The surface this binder covers runs from an exposed strand edge, across some hydrophobic patches, to a polar site where backbone groups lie near an acidic side chain. It belongs to a NUDIX hydrolase from the Haloarculaceae.

The target's sequence is: MTLESRTRETVRMELERLVDAYGDVPVRRDTVTNDPDFFERGAKLAEEGWLGDAGAWVTDEDGRVLLIKHRGAPETWGTPGGGHEPGEGLDDTARREVREETGVDCTLTGLYYARWKTIVHAEDADRRLHMLTVEFDAEASGGDIDVSDDEVLAAEWFETVPEALHEIPATRSPDESA

The starting design, a 70-residue minibinder, is: RVRTFRIDGYLVIVVEDEEGGVRIYIYPEDRLDKPLAIVDMPEFDTSNLSDEELEAVLYFLMRRSGLRFF

A model of the two together, with the target as the first chain:
């Protein structure tokens, strides 16, 4: 079984499992052409069982949203999240990354958004692999903000969020995006 | 329409299709001879986003993957 076929099946199975557990999600199909060095890093991760990344739109009882700033883009807020680790599901990834980056515990309540990515080698279009990105809906369930991750500059609760951030996690299939 | 951003030490160029969809080119900030990644998102409409809103979106997309480019 080729790496492409194996990664496609892994993405399909994980997406089905998540839909069974959390409900339907709009799935977008994107293509990412990576230079050879980035492609080979992704291929190695995929062979080790890494399948993508996940994050969560975490709200509290007052409807505030939890956002973070990363070191590399110190003027920009985004939802917490990060890379999958082999042996866990993407729902585990989302919960773990929210806790690691913000100190907050959350309960996942649904799926907002999925990207099914086809990763293509820039110099050999026959070399491909598949990855999955998922954003969850979540409710805060415990913990106070405690930023101890060296890559996270800040975490805060927001009553009003930039519309663009809200639209990206909330964007749906064609019947909702027209 | 073409918009350009500097994010996390990269130069990010967003080419927007008037009928929807975007293509995003990502380069090292100090070198533009060839891209590190090209991202095609045919179902993503950025036309109504301000520069600040689009920058936030790009950062979000870039930080999520272990590949860092999506």
């Amino acid at each position: 079984m080729t790496l492409e076929s194996r990664t496609r099946e892994t993405v399909r199975m994980e997406l089905e499992r998540l839909v069974d557990a959390y409900g339907d999600v709009p799935v977008r199909r994107d293509t990412v052409t990576n230079d050879p060095d980035f492609f080979e890093r992704g291929a190695k991760l995929a062979e080790e069982g890494w399948l993508g990344d996940a994050g969560a739109w975490v709200t509290d009882e007052d409807g505030r949203v939890l956002l973070i700033k990363h070191r590399g883009a110190p003027e920009t807020w985004g939802t917490p999240g990060g890379g999958h680790e082999p042996g866990e599901g993407l729902d585990d990834t989302a919960r773990r990354e929210v806790r690691e980056e913000t100190g907050v515990d959350c309960t996942l309540t649904g799926l907002y958004y999925a990207r099914w990515k086809t990763i293509v080698h820039a110099e050999d279009a026959d070399r491909r692999l598949h990855m999955l990105t998922v954003e969850f809906d979540a409710e805060a369930s415990g913990g106070d903000i405690d930023v101890s991750d060296d890559e996270v500059l800040a975490a805060e609760w927001f009553e009003t969020v930039p519309e663009a951030l809200h639209e990206i996690p909330a964007t749906r299939s064609p019947d909702e995006s027209a | 329409r073409v918009r350009t951003f500097r994010i996390d030490g990269y130069l990010v160029i967003v080419v927007e299709d008037e009928e929807g969809g975007v293509r995003i080119y990502i380069y090292p900030e100090d070198r533009l001879d060839k891209p590190l990644a090209i991202v095609d998102m045919p179902e993503f409409d950025t036309s109504n986003l301000s520069d600040e809103e689009l920058e936030a979106v790009l950062y979000f997309l870039m930080r999520r993957s272990g590949l860092r480019f999506f």

Every structure and outcome here is a computed prediction, and none comes from an experiment. The binder's fourth strand pairs with the target's backbone at T31, T33 and D35, while its helix reaches the target's H70, E135 and I168. Each candidate is built on the incumbent, the best design so far, and compared with it. Substitutions are always in the binder.

We begin with F to V at position 60, in the helix, where the phenylalanine rests on the target's I168. One would expect this variant to bind just as tightly as the incumbent. Valine loses I168 and only grazes the target's G78, which suggests that the ring's contact contributes little. The starting design stays.

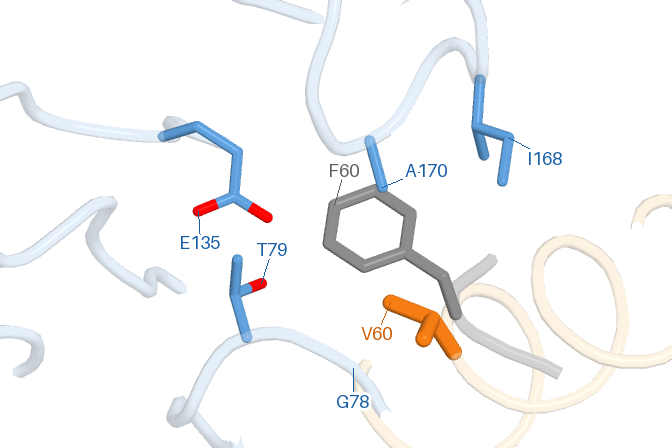
F to V at position 60 near the target's G78 and I168, with the old side chain gray, the new one orange and target residues blue. These views use one predicted model apiece and draw its polar contacts as dashes; the text goes by what most predictions agree on, which may be fewer bonds.

Next is F to R at position 44, a loop residue that also leans on the target's I168. In a word, the prediction is neutral. Arginine gives up that contact and sits near the like charge of the target's R28. A flexible side chain on a loop can probably avoid much of the repulsion.

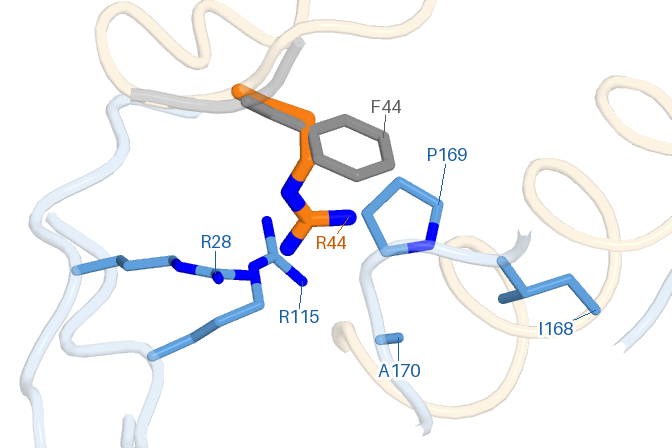
F to R at position 44, with the target's R28, I168 and P169.

One candidate pairs I to L at position 7 with L to Q at position 61. The isoleucine, in the first strand, has no lasting target contact, and the helix leucine just brushes the target's R115. With both in place, predicted binding is about the same as the incumbent's. Position 7 stays clear of the target and glutamine still brushes R115, so both sites look peripheral, despite some added packing by the binder's F60 and F70.

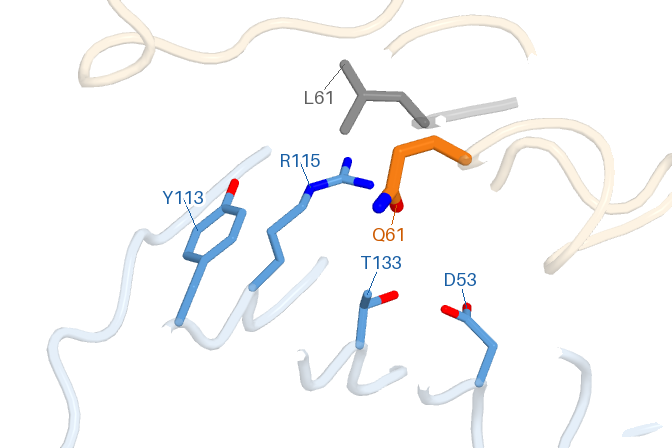
L to Q at position 61, with the target's Y113, R115 and T133.

Two helix substitutions come together: E to F at position 53 and R to W at position 64. The glutamate lies against the target's A164, near its similarly charged E163. The arginine hydrogen-bonds to the target's T79 and the backbone of T79 and P80, touches G81, and forms a salt bridge with E135. As a result of the pair, predicted affinity falls steeply, and the candidate is dropped.

The binder shifts its pose. Its F53 covers the target's A164, E167 and I168, while its W64 lies against G81 and G82 without any of arginine's polar bonds. Losing those is the likeliest cause, although the two substitutions cannot be separated.

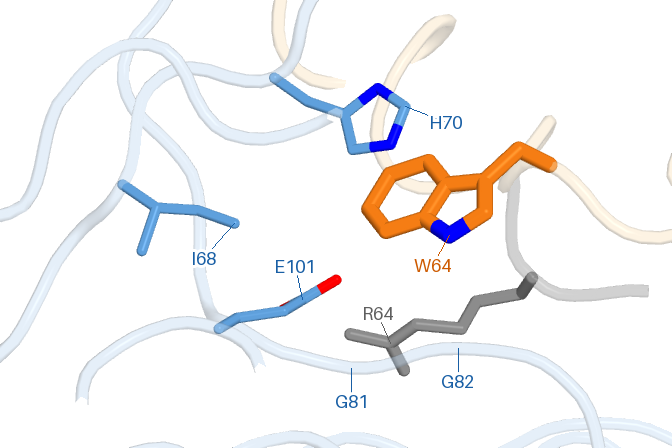
R to W at position 64, with the old binder laid onto the new pose, near the target's H70, G81 and G82.

In the pairing strand comes A to S at position 37, where alanine makes only glancing contact with the target's T33 and N34. In terms of predicted binding, this makes the binder superior to the incumbent. The serine hydrogen-bonds to N34, so a small hydroxyl apparently reinforces the strand pairing without crowding it. This design becomes the incumbent.

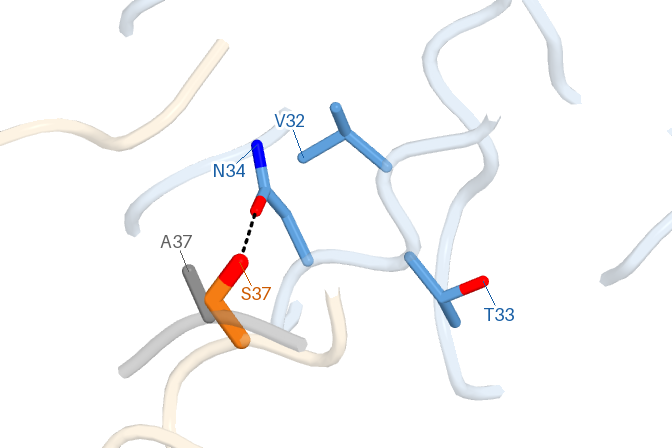
A to S at position 37, beside the target's V32, T33 and N34.

On that background come Y to R at position 59 and R to P at position 68. The helix tyrosine rests on the target's A73 and T76, and the loop arginine sits near another positive charge, the target's R41. One would expect this variant to bind more tightly than the incumbent.

The new arginine only skims A73 and T76, but the proline lies against the target's F38 and makes a backbone hydrogen bond to N34. Nearby, the binder's S65 gains hydrogen bonds to the target's D53 and K117, and its L67 gains contact with F38, though its F70 loses a backbone bond to K117. Removing a repulsion and stiffening the loop could explain the gain, but neither substitution is tested alone. Both carry forward with S37.

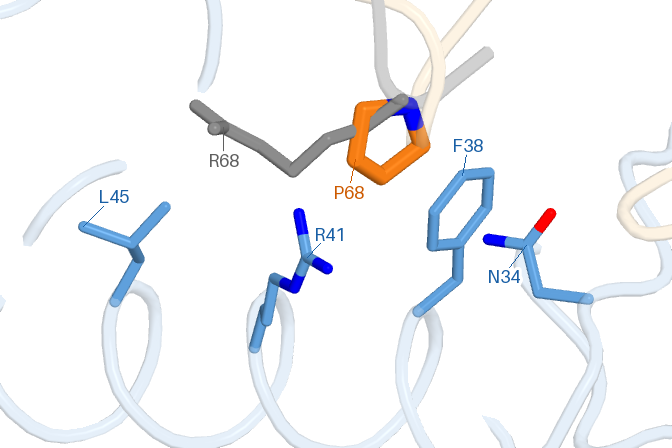
R to P at position 68, with the target's N34, F38 and R41.

Another pair is D to L at position 8, in a loop at the fringe of the target's G72, and R to T at position 63, where the helix meets the target's H70. The one-word forecast is neutral. Leucine settles onto G72, while threonine loses H70 and a few contacts slip elsewhere. Gains and losses may cancel, or all may be minor.

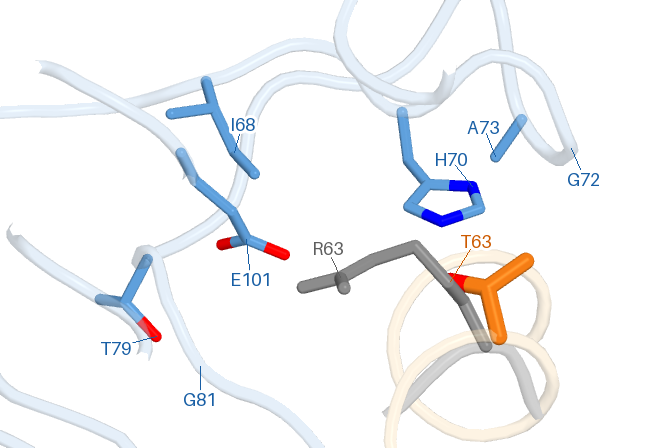
R to T at position 63, with the target's H70, G72 and A73.

Back in the pairing strand is I to V at position 38, whose backbone bonds to that of the target's T33. With valine in place, modelled binding matches the incumbent's. The bond survives, as makes sense for a main-chain contact and two branched residues that both suit strands.

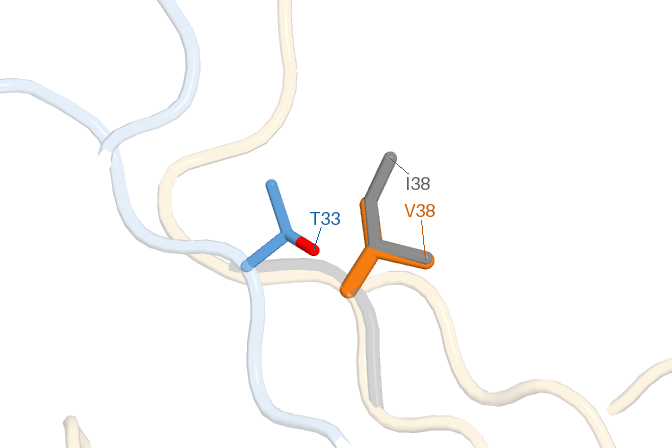
I to V at position 38, opposite the target's T33.

Now take R to N at position 64 with P to R at position 68. In the incumbent, R64 has its polar bonds to the target's T79, P80 and E135, and P68 meets the target's N34 and F38. With these substitutions, computed affinity decreases, and the incumbent stays.

The pose moves. Asparagine finds no stable partner, and the restored arginine at 68 bonds to the backbone of the target's G81. Asparagine is probably too short to stand in for R64, though losing the proline may also count.

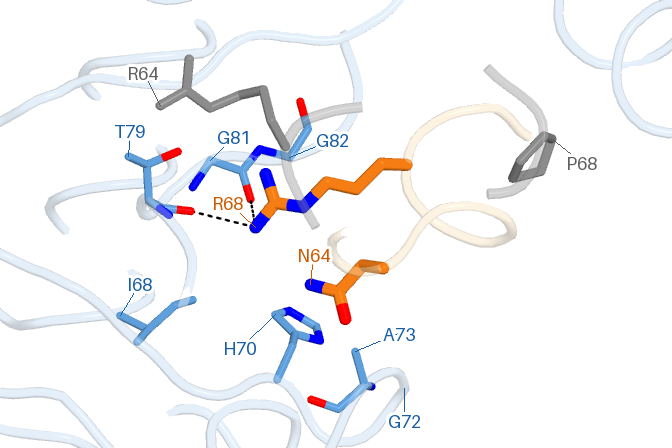
R to N at position 64 and P to R at position 68, with the old binder laid onto the new pose, near the target's T79, G81 and G82.

The substitution L to V at position 36 alters a strand residue that pairs with the backbone of the target's D35 and touches its F38. For predicted binding, it leaves the binder on par with the incumbent. Valine keeps both interactions and adds some packing against D35, so leucine's extra length seems unnecessary.

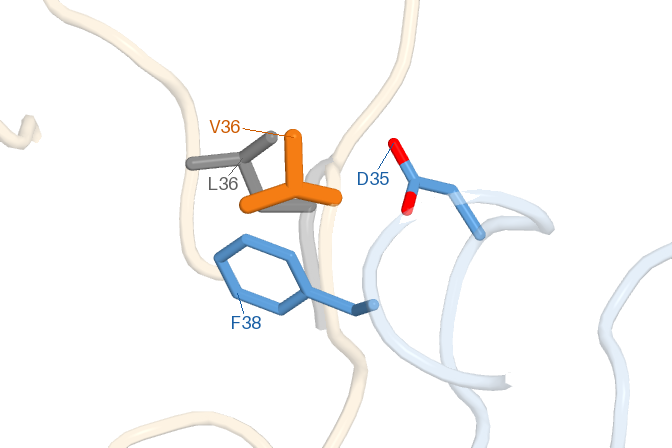
L to V at position 36, with the target's D35 and F38.

The same leucine, with the same contacts, is replaced in L to Q at position 36. One would expect this variant to hold the target as tightly as the incumbent does. Glutamine also keeps the backbone bond and reaches the target's F38, suggesting that the main chain does most of the work here.

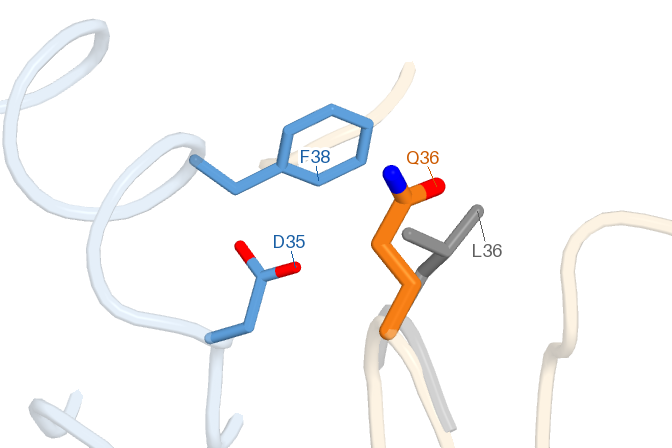
L to Q at position 36, with the target's D35 and F38.

Next, F to R at position 60 accompanies F to L at position 70. The binder's F60 now contacts the target's G78, L165 and I168, and its terminal F70 makes a backbone bond to the target's R115. Summed up in a word, the prediction is neutral. Arginine trades the packing for a salt bridge with the target's E167, while leucine loses the backbone bond and lightly touches V32, R115 and K117. Together with the earlier valine, this suggests that position 60 is permissive.

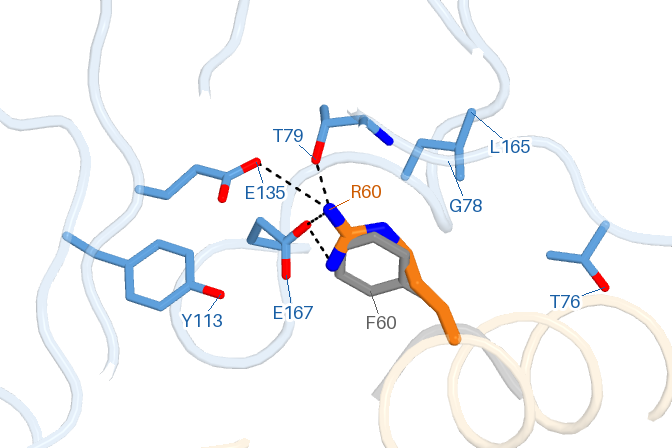
F to R at position 60, with the target's G78, L165 and E167.

With L to F at position 49, the site is a loop residue lying against the target's E167. Once phenylalanine is in place, binding is predicted to be about the same as the incumbent's. The ring meets the same glutamate, which presumably offers little to a larger hydrophobic group, and the binder's F44 slips off the target's I168.

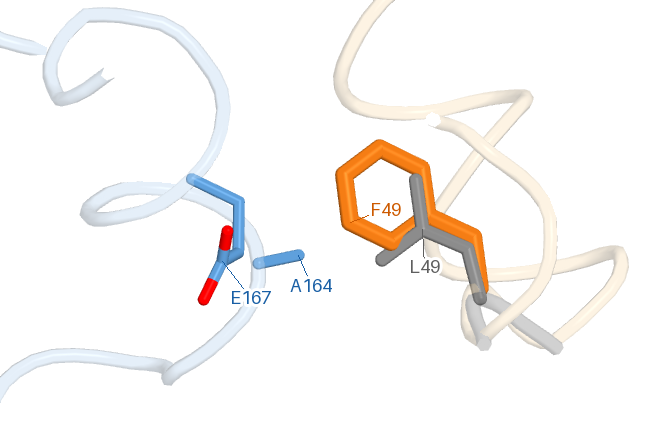
L to F at position 49, with the target's A164 and E167.

In the helix, A to L at position 56 joins R to Q at position 64. The alanine hardly reaches the target's T76, while the arginine bridges the target's T79, P80 and E135. As a result of the pair, predicted affinity decreases, so neither is kept.

Leucine gains contact with the target's P162 and L165, and glutamine hydrogen-bonds to its Y113 and E135. But the salt bridge and the bonds to T79 and P80 are gone, as are the binder's bonds from S65 to the target's D53 and K117 and from P68 to N34. A neutral amide seems unable to replace arginine, though the leucine may share the blame.

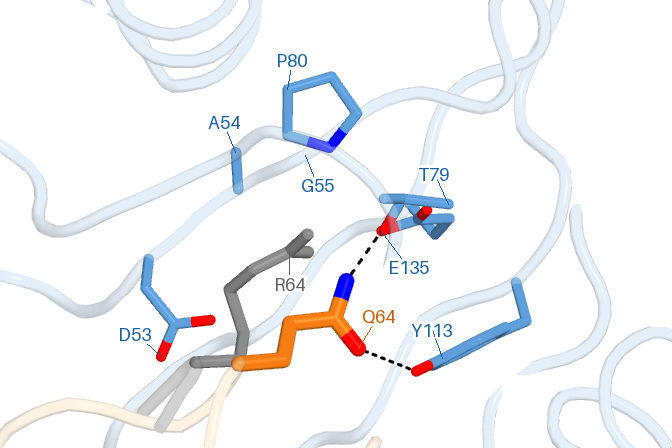
R to Q at position 64, with the target's T79, P80, Y113 and E135.

Then comes E to L at position 43, where a loop glutamate lies along the target's R28 and forms a salt bridge with it. In modelled binding, the result is on par with the incumbent. Leucine keeps the packing without the charge. The bridge may be worth little because water and salt can compete for it.

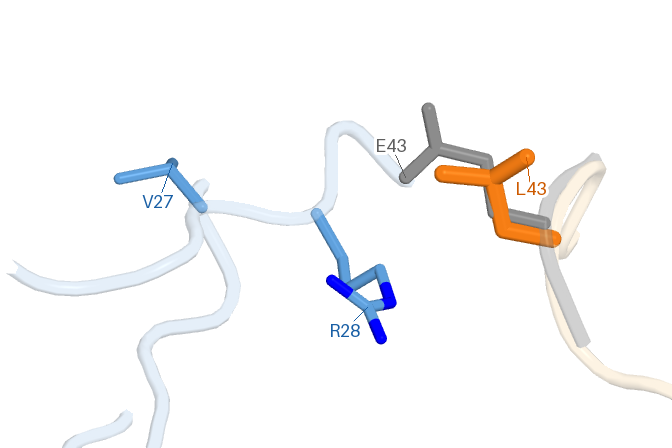
E to L at position 43, with the target's V27 and R28.

Another candidate combines R to E at position 64 with F to Y at position 69. Besides its polar bonds, the arginine lies against the target's D53. The loop phenylalanine nestles among the target's G42, L45, W50, I119 and M131, with a backbone bond to K117. One would expect this variant to bind more weakly than the incumbent.

The pose shifts, glutamate faces the like charge of D53, and tyrosine retains only a faint contact with K117. The binder's S65 loses its bonds to both residues. Either a reversed charge at an acidic site or a hydroxyl in a greasy pocket could be responsible, and neither substitution is kept.

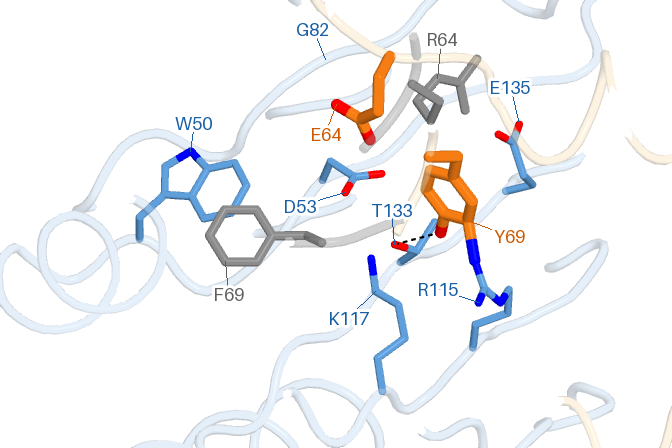
R to E at position 64 and F to Y at position 69, with the target's W50, D53, K117 and E135.

Just before the pairing strand is K to Y at position 34, where lysine forms a salt bridge with the target's E123. The predicted effect, in a word, is neutral. Tyrosine loses the bridge and merely grazes the target's D35, so this charge pair also seems dispensable.

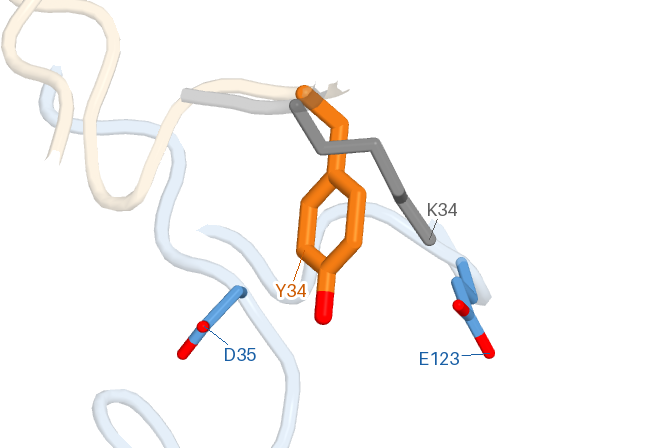
K to Y at position 34, with the target's D35 and E123.

In the loops, D to A at position 8 comes with F to M at position 69. The aspartate skirts the target's G72, and the phenylalanine fills the pocket around the target's W50. With both in place, computed binding is about the same as the incumbent's. Alanine has no lasting contact. Methionine keeps most of the pocket and the backbone bond to the target's K117, exchanging L45 for L129, so a flexible hydrophobic side chain appears to serve as well as a ring.

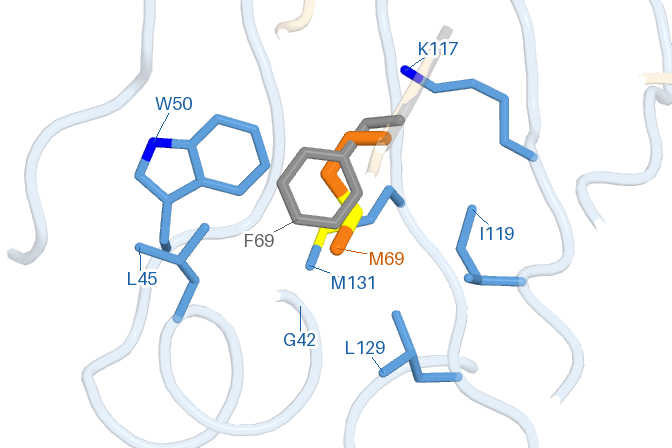
F to M at position 69, with the target's G42, W50, I119, L129 and M131.

The best design overall carries A to S at position 37, Y to R at position 59 and R to P at position 68. It is predicted to bind better than the starting design, with a confidently modelled interface.

Its sequence is: RVRTFRIDGYLVIVVEDEEGGVRIYIYPEDRLDKPLSIVDMPEFDTSNLSDEELEAVLRFLMRRSGLPFF

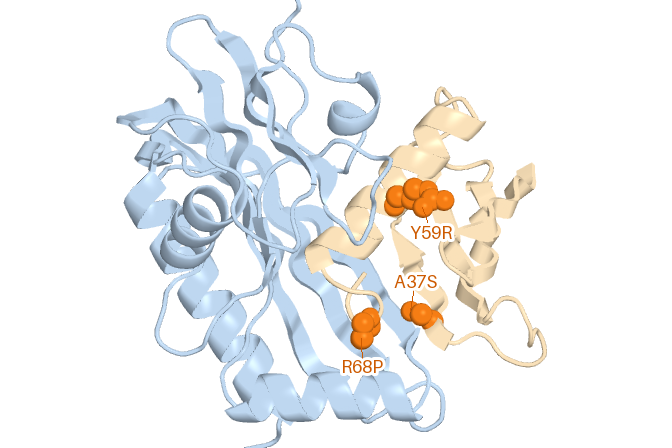
The whole final complex, with the target pale blue, the binder pale orange and the side chains that differ from the start as orange spheres.

For this target, the predictions favor a strand whose backbone pairs with the target's T31, T33 and D35 through binder positions 40, 38 and 36, with serine at 37 to bond to the target's N34. They favor arginine at binder position 64, long and positive enough to join the target's T79 and P80 to E135. Every candidate that replaces it is predicted to bind more weakly, though each also carries a second substitution.

Just beyond it, the predictions favor keeping the binder's S65 for the target's D53 and K117, proline at 68 against the target's F38 (adopted together with arginine at 59), and phenylalanine or methionine at 69 for the pocket around the target's W50. Binder positions 34, 43, 44, 49 and 60 accept the substitutions tried. The choices to avoid appear to be a neutral or acidic residue at 64 and, less certainly, a positive charge at 68 or a polar group in the pocket at 69.